Side-chain replacements in a minibinder against MlpB

The target is the bacterial protein MlpB.

Target sequence: MTKDGLPKELVCMVNNMYMGKKQFPVEFADKMYYGCCEMCVKTIKNESQVREALDPVTGKKVDKSSAFIALKKGSTNGDVEYFESEQNYKKYLAQTL

Starting binder sequence: SSREEMMEAVARFLMRNGLEREDARQMAENYVDWYEMEKEEWRRRGGRGRDEEEEERRIMDQMMRRVRRHLRKLYERPEFRERVRRRLRRRRS

In silico complex, binder last:
Amino acid sequence: MTKDGLPKELVCMVNNMYMGKKQFPVEFADKMYYGCCEMCVKTIKNESQVREALDPVTGKKVDKSSAFIALKKGSTNGDVEYFESEQNYKKYLAQTL
Amino acid sequence: SSREEMMEAVARFLMRNGLEREDARQMAENYVDWYEMEKEEWRRRGGRGRDEEEEERRIMDQMMRRVRRHLRKLYERPEFRERVRRRLRRRRS
């Protein structure tokens, strides 16, 4: 695994930003998600689209609880992208350099 | 303390934008912690006292950009907008 992979528990999955500090855990259907406040926890529980992202390489849905998470290139605000695999992330790097 | 002042200021900003008090406090804590971690990282890399005020201002600006971006992402959700609308109609007294 490359150093670019971010621990999911340090990411707020509502705003899709790396926060650098442990977020509130949310268990849904035996999967773990994370959010920065009680409202984010409720949002994750209630809205299936918040639990999913699109892999920027393939355009396919990926579950945030099992995604490879890395910083979005060019972002200065901590935005993250979710990938179905580390291999897709490596392709992403080759495309955007 | 300056941490407590930042917490209060960020939480007040968030409440003015429709977050409930406890949610606003939790979000404020996240962003103030982020601010403090960024300051510690700058100092760890050899940051000097003469430049500290300017760097604190830069990190504060970045924190507020993240806070505003977070709000924008929440307002993109119709369910959140409706919750805010209902709460703002209720008086706070």

Nothing here is measured in a laboratory: both the structures and the effect of each replacement are computed predictions.

1. The first design carries Q26N in helix 2 of the binder, where Q26 lies against target F24 and C37 and hydrogen-bonds to the backbone of E38. It is predicted to bind more weakly than the starting design. N26 keeps only the F24 contact, probably because an amide one methylene shorter cannot reach the target backbone. Q26 stays.

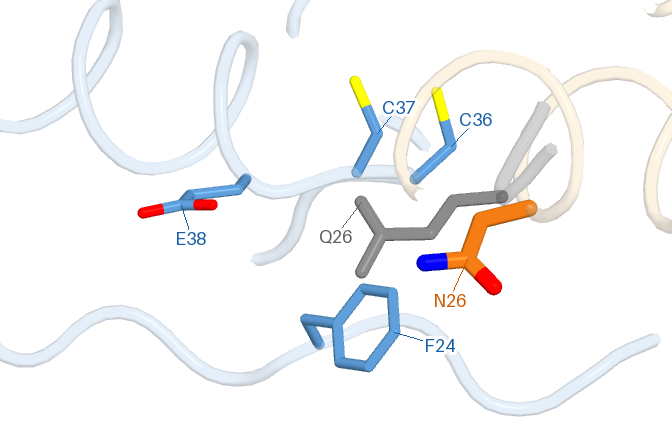
Q26N beside target F24, C36, C37 and E38, with the old side chain in gray, the new one in orange and target residues in blue. Dashes in these pictures mark polar contacts in a single prediction; some don't hold up in repeat predictions, and the text doesn't count them.

2. R83L replaces a helix 4 arginine that only grazes target M39. Predicted binding is essentially unchanged, and the replacement is set aside. Leucine finds no steady contact, so the position may lie too far out to benefit from a hydrophobic group.

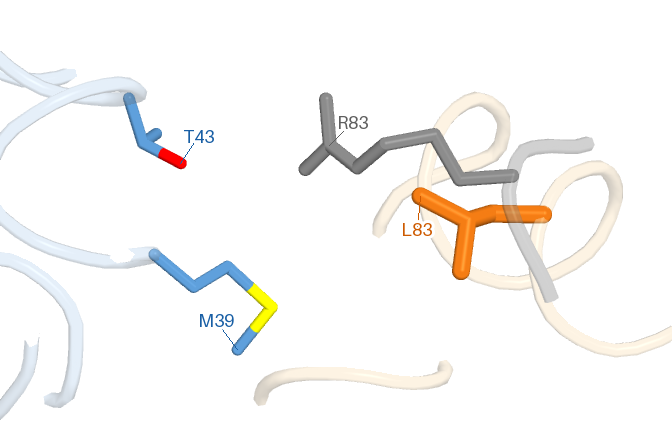
R83L with target M39 and T43.

3. In helix 2, M37Q puts an amide in place of a methionine resting on target G20. The design is predicted to bind about as well as the start and is not kept. Q37 just brushes G20, and binder Y31 and R66 each lose a hydrogen bond, while binder K73 gains contact with target M17. The methionine's contact appears to contribute little.

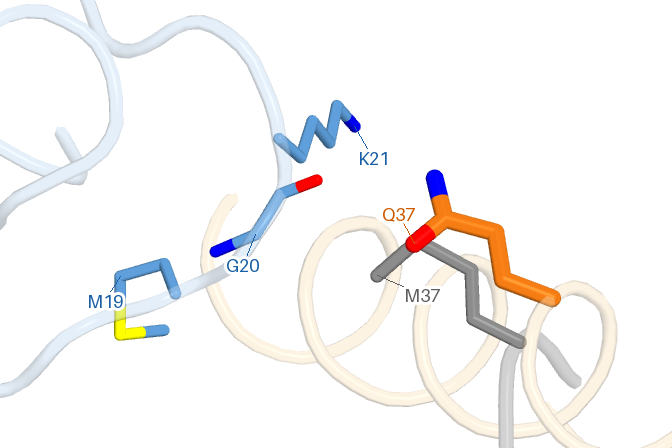
M37Q with target M19, G20 and K21.

4. L19A and D33E come together. Binder L19, in a loop, touches target M39, and D33, in helix 2, forms a salt bridge with target K21. Predicted binding is greatly reduced, and both are dropped. E33 preserves the bridge, but A19 has no steady contact, and binder N30, H70 and K73 each lose an interaction. Removing the leucine may loosen the packing, or the longer acid may shift the fit; the pair does not separate these effects.

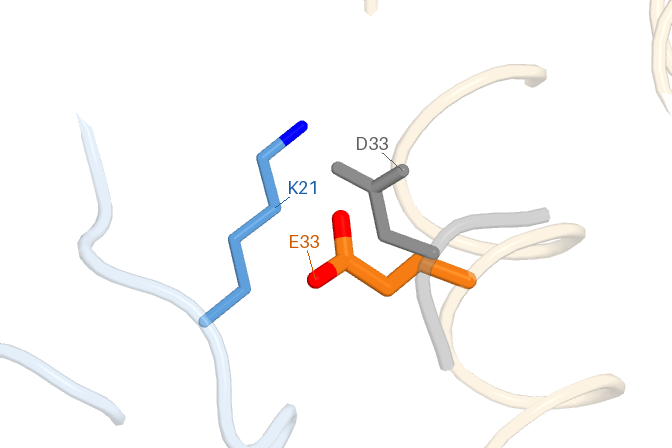
D33E with target K21.

5. N30H alters a helix 2 asparagine that contacts target M19 and hydrogen-bonds to target Q23 and the backbone of C36. The replacement is predicted to diminish binding sharply, so N30 stays. The binder can no longer be placed reliably, leaving the histidine's contacts unknown. Its ring plausibly fails to fit where a small amide serves two partners.

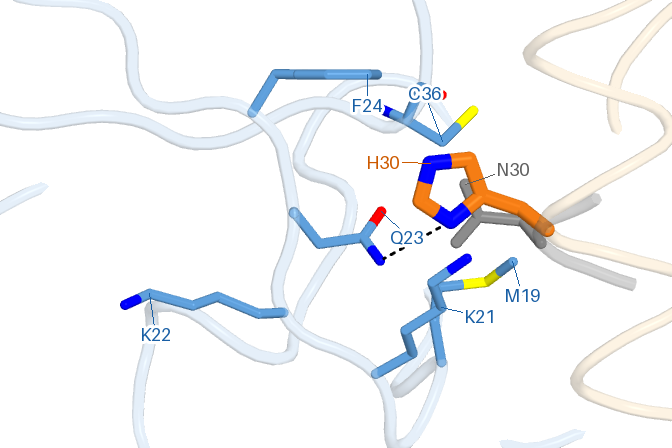
N30H among target M19, K21, Q23, F24 and C36.

6. N30F and D33W put aromatic rings in place of that same asparagine and of the aspartate paired with target K21. This design is predicted to bind far more weakly and is discarded. Again no trustworthy arrangement of the complex emerges. Phenylalanine cannot make the amide's hydrogen bonds, which fits a need for a small polar residue at position 30, though tryptophan may add to the loss.

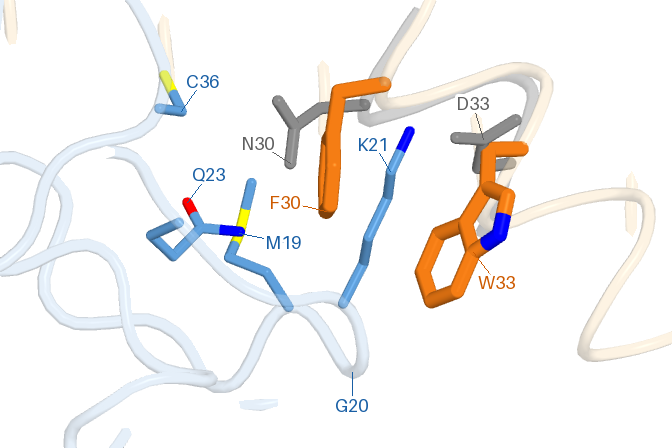
N30F and D33W with target M19, G20, K21, Q23 and C36.

7. R83E reverses the charge of the helix 4 arginine at the fringe of target M39. Predicted binding stays about level, and R83 remains. Like leucine, glutamate makes no lasting contact, which suggests that the interface is largely indifferent to this position.

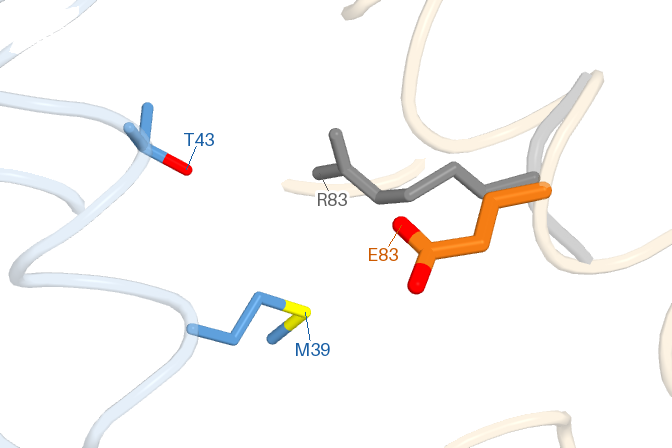
R83E with target M39 and T43.

8. E79K reverses another charge in helix 4, where binder E79 sits close to target E47. The replacement is predicted to boost binding, and this becomes the best design so far. K79 makes only glancing contact with E47, so the gain probably comes from exchanging repulsion for a loose attraction, which needs no fixed salt bridge.

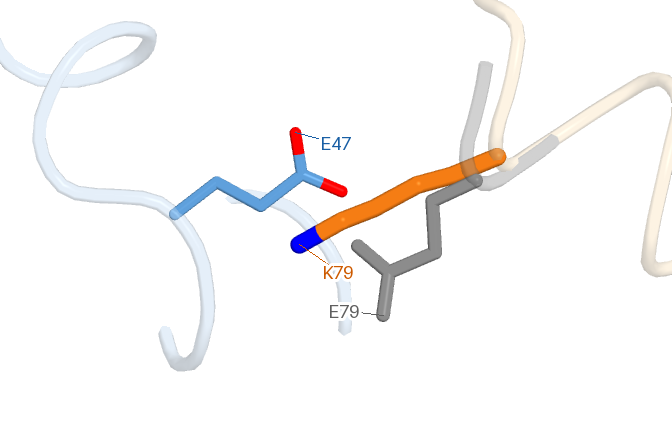
E79K with target E47.

9. With K79 in place, R66I changes a helix 3 arginine that lies against target M17 and N77 and hydrogen-bonds to the backbones of Y18 and N77. Predicted binding is about the same, and R66 is retained. Isoleucine loses both hydrogen bonds but still touches M17 and N77, while binder W34 and M37 gain contact with target M19. Either the bonds are worth little or the rearranged packing offsets them.

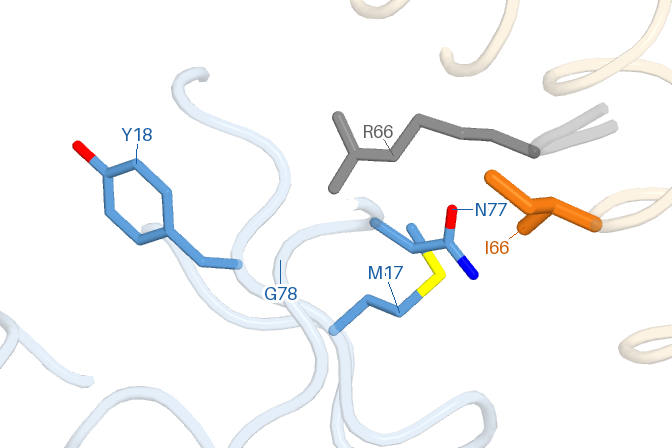
R66I with target M17, Y18, N77 and G78.

10. The next design combines M37W, at the methionine on target G20, with R66V, at the arginine spanning target M17, Y18 and N77. It is predicted to bind more weakly than the best design so far, and neither replacement is kept. W37 lies on target Y18 instead, and V66 touches M17 and N77 without hydrogen bonds. Since isoleucine tolerates losing those bonds, the likelier causes are the bulk of tryptophan or the smaller surface of valine.

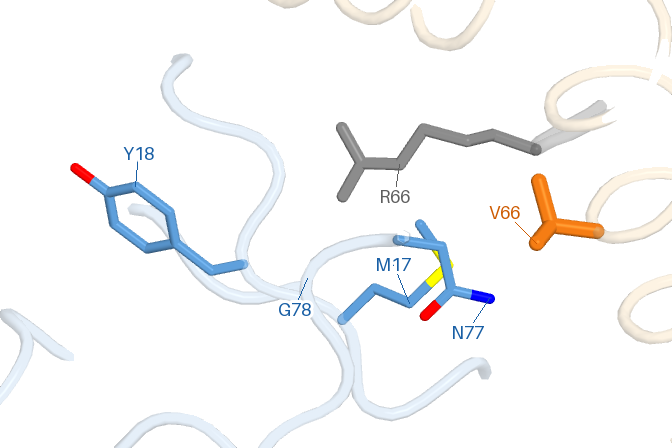
R66V with target M17, Y18, N77 and G78.

11. R66K and R77K turn two binder arginines into lysines. R66 bonds to the target backbone at Y18 and N77, and R77, in a loop, forms a salt bridge with target E47. Predicted binding falls steeply, so both arginines stay. K66 retains its packing and the bond to N77, whereas K77 leaves E47 for target V50. The lost bridge is a plausible cause, though it is not isolated. Conserving a charge does not necessarily conserve its pairing.

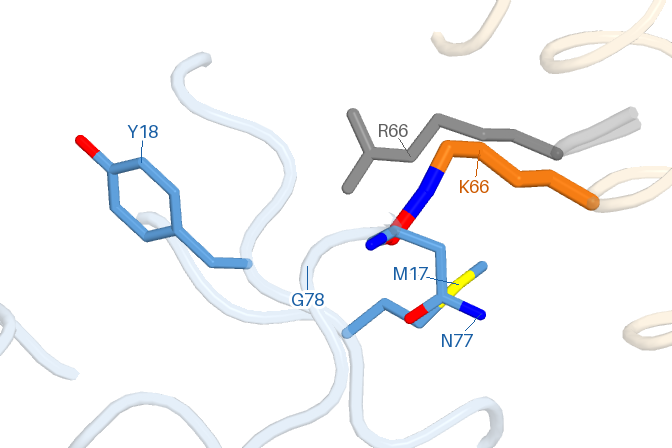
R66K with target M17, Y18, N77 and G78.

12. In helix 2, Y31E replaces a tyrosine lying on target M19, and D33L replaces the acid paired with target K21. The pair is predicted to diminish binding and is not carried forward. E31 hardly reaches M19, and L33 touches K21 without a salt bridge; binder E29 also loses its bridge to that lysine. Lost aromatic packing and lost charge pairing may both contribute.

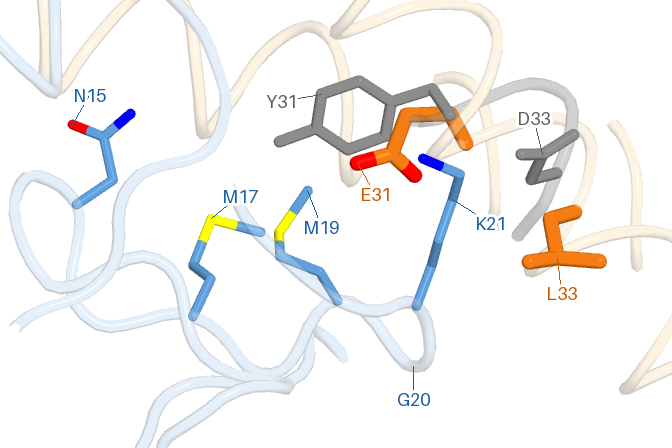
Y31E and D33L with target N15, M17, M19, G20 and K21.

13. D23S shortens a helix 2 residue that contacts target C37 and M39 and hydrogen-bonds to the M39 backbone. Predicted binding is improved, and S23 joins K79 in the best design so far. Serine keeps the hydrogen bond and the C37 contact, although it no longer packs against M39. A small neutral hydroxyl may suit this spot because it avoids placing a negative charge near target E38.

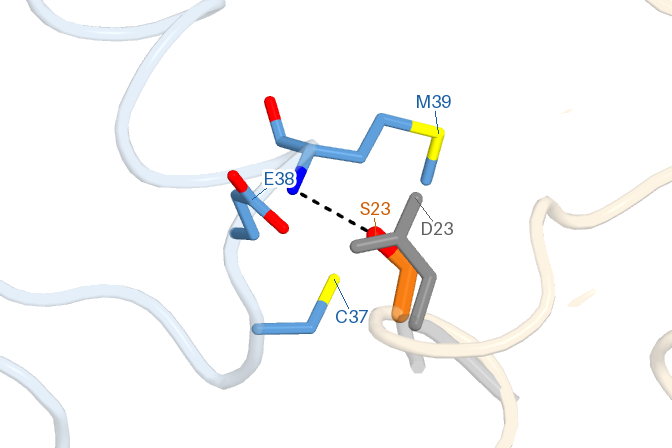
D23S with target C37, E38 and M39.

14. K79N substitutes a neutral amide for the binder lysine that skims target E47. The design is predicted to bind more weakly, so K79 stays. Yet N79 touches E47 and hydrogen-bonds to it, and target M39 gains contacts with binder L19, E20 and S23 while losing L74. The added contacts do not explain the result; positive charge near E47 may matter more.

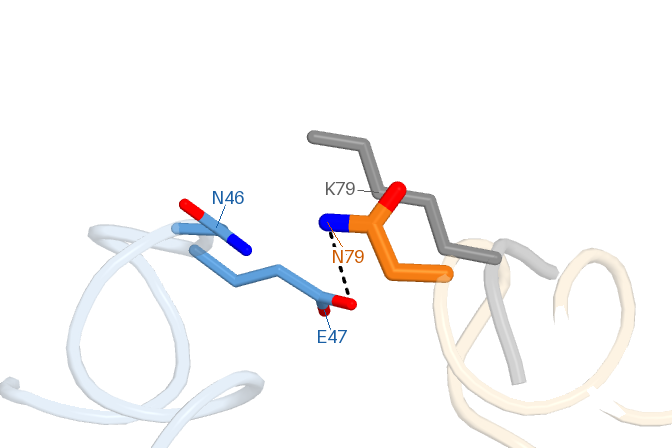
K79N with target N46 and E47, the old binder laid onto the new pose.

15. E22R reverses the charge of a helix 2 glutamate in marginal contact with target E38. Predicted binding hardly moves, and E22 remains. R22 does form a salt bridge with E38, but at the rim of an interface, competition from water and the cost of ordering a long side chain may cancel the benefit.

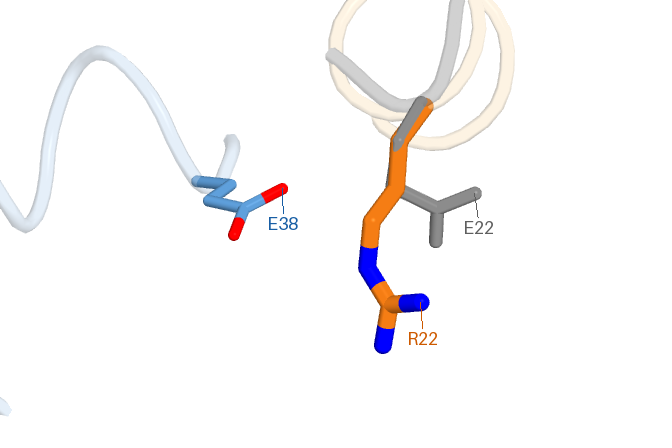
E22R with target E38.

16. R77N replaces the loop arginine bridged to target E47, and R83Y replaces a helix 4 arginine that now has no steady contact. Predicted binding is reduced, and both are dropped. Binder N77 hydrogen-bonds to E47, and Y83 reaches target M39, which loses its contact with binder L74. Because position 83 tolerates other replacements, the missing salt bridge is the likelier cause, though tyrosine cannot be excluded.

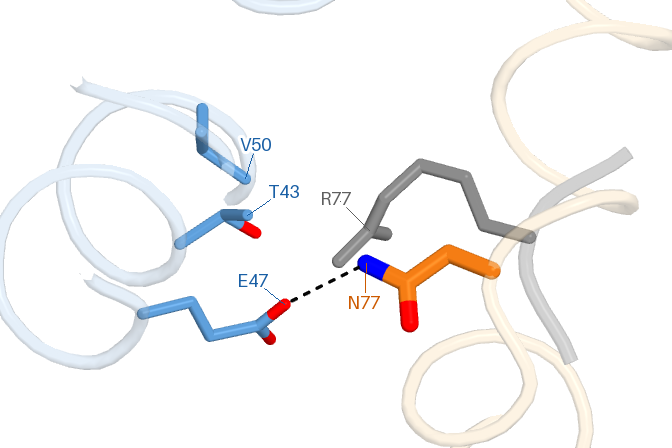
R77N with target T43, E47 and V50.

17. Q62H and H70M both lie in helix 3. At this stage binder Q62 has no steady contact, and H70 touches and hydrogen-bonds to target N15. The design is predicted to bind more tightly, and both replacements are kept. H62 bonds to the backbone of target T76, M70 rests against N15 without a hydrogen bond, and binder K73 gains a bond to the backbone of target N16. The new bonds or methionine's flexible fit may outweigh a new approach of like charges, binder R69 and target K72, but neither replacement can be credited alone.

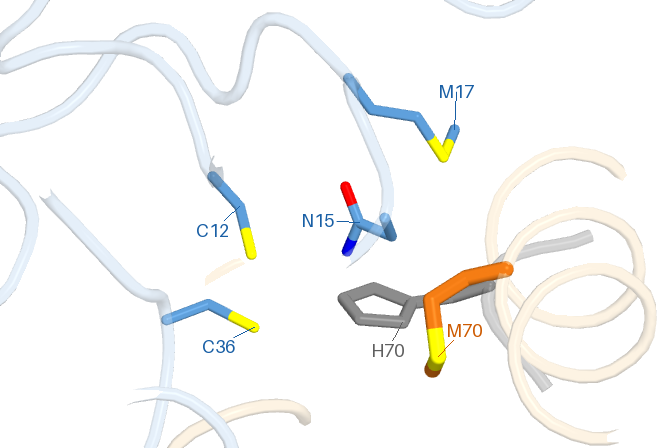
H70M with target C12, N15, M17 and C36.

18. E22R is tried again in this background, where binder E22 lies against the like-charged target E38. Predicted binding is effectively unchanged, and the replacement is not kept. This time R22 scarcely meets E38. Relieving this repulsion seems to be worth little, perhaps because water screens the charges.

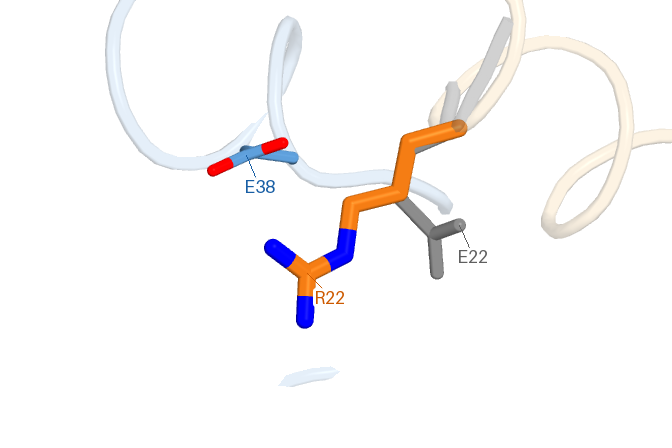
E22R with target E38.

The best design overall carries D23S, Q62H, H70M and E79K. It is predicted to bind far more tightly than the start, through a confidently modelled interface.

Final binder sequence: SSREEMMEAVARFLMRNGLERESARQMAENYVDWYEMEKEEWRRRGGRGRDEEEEERRIMDHMMRRVRRMLRKLYERPKFRERVRRRLRRRRS

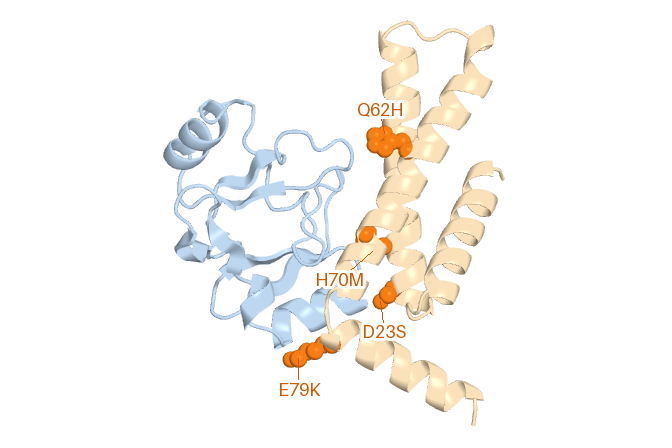
The whole final complex, with the target in pale blue, the binder in pale orange and the side chains that differ from the start as orange spheres.

The predictions favor a binder whose helix 2 meets the target backbone from C36 to M39 with polar side chains of closely matched size: serine at 23, glutamine at 26 and asparagine at 30. Shortening residue 26 is disfavored, and a ring at 30 strongly so. Binder Y31 on target M19 and D33 against target K21 appear worth keeping, as does binder L19, although that evidence comes from paired replacements.

In helix 3, the predictions favor H62 and M70 together, alongside binder K73, which bonds to the target backbone and pairs with target D79. Position 66 accepts isoleucine as well as arginine. Binder L74 and F80 give target M39 hydrophobic cover, though neither is varied.

Near target E47, the predictions favor positive charge, with arginine at binder position 77 and lysine at 79; acids and neutral amides are best avoided in this region. Binder positions 22 and 83 offer little predicted gain, and an extra salt bridge or hydrogen bond does not by itself mean tighter predicted binding.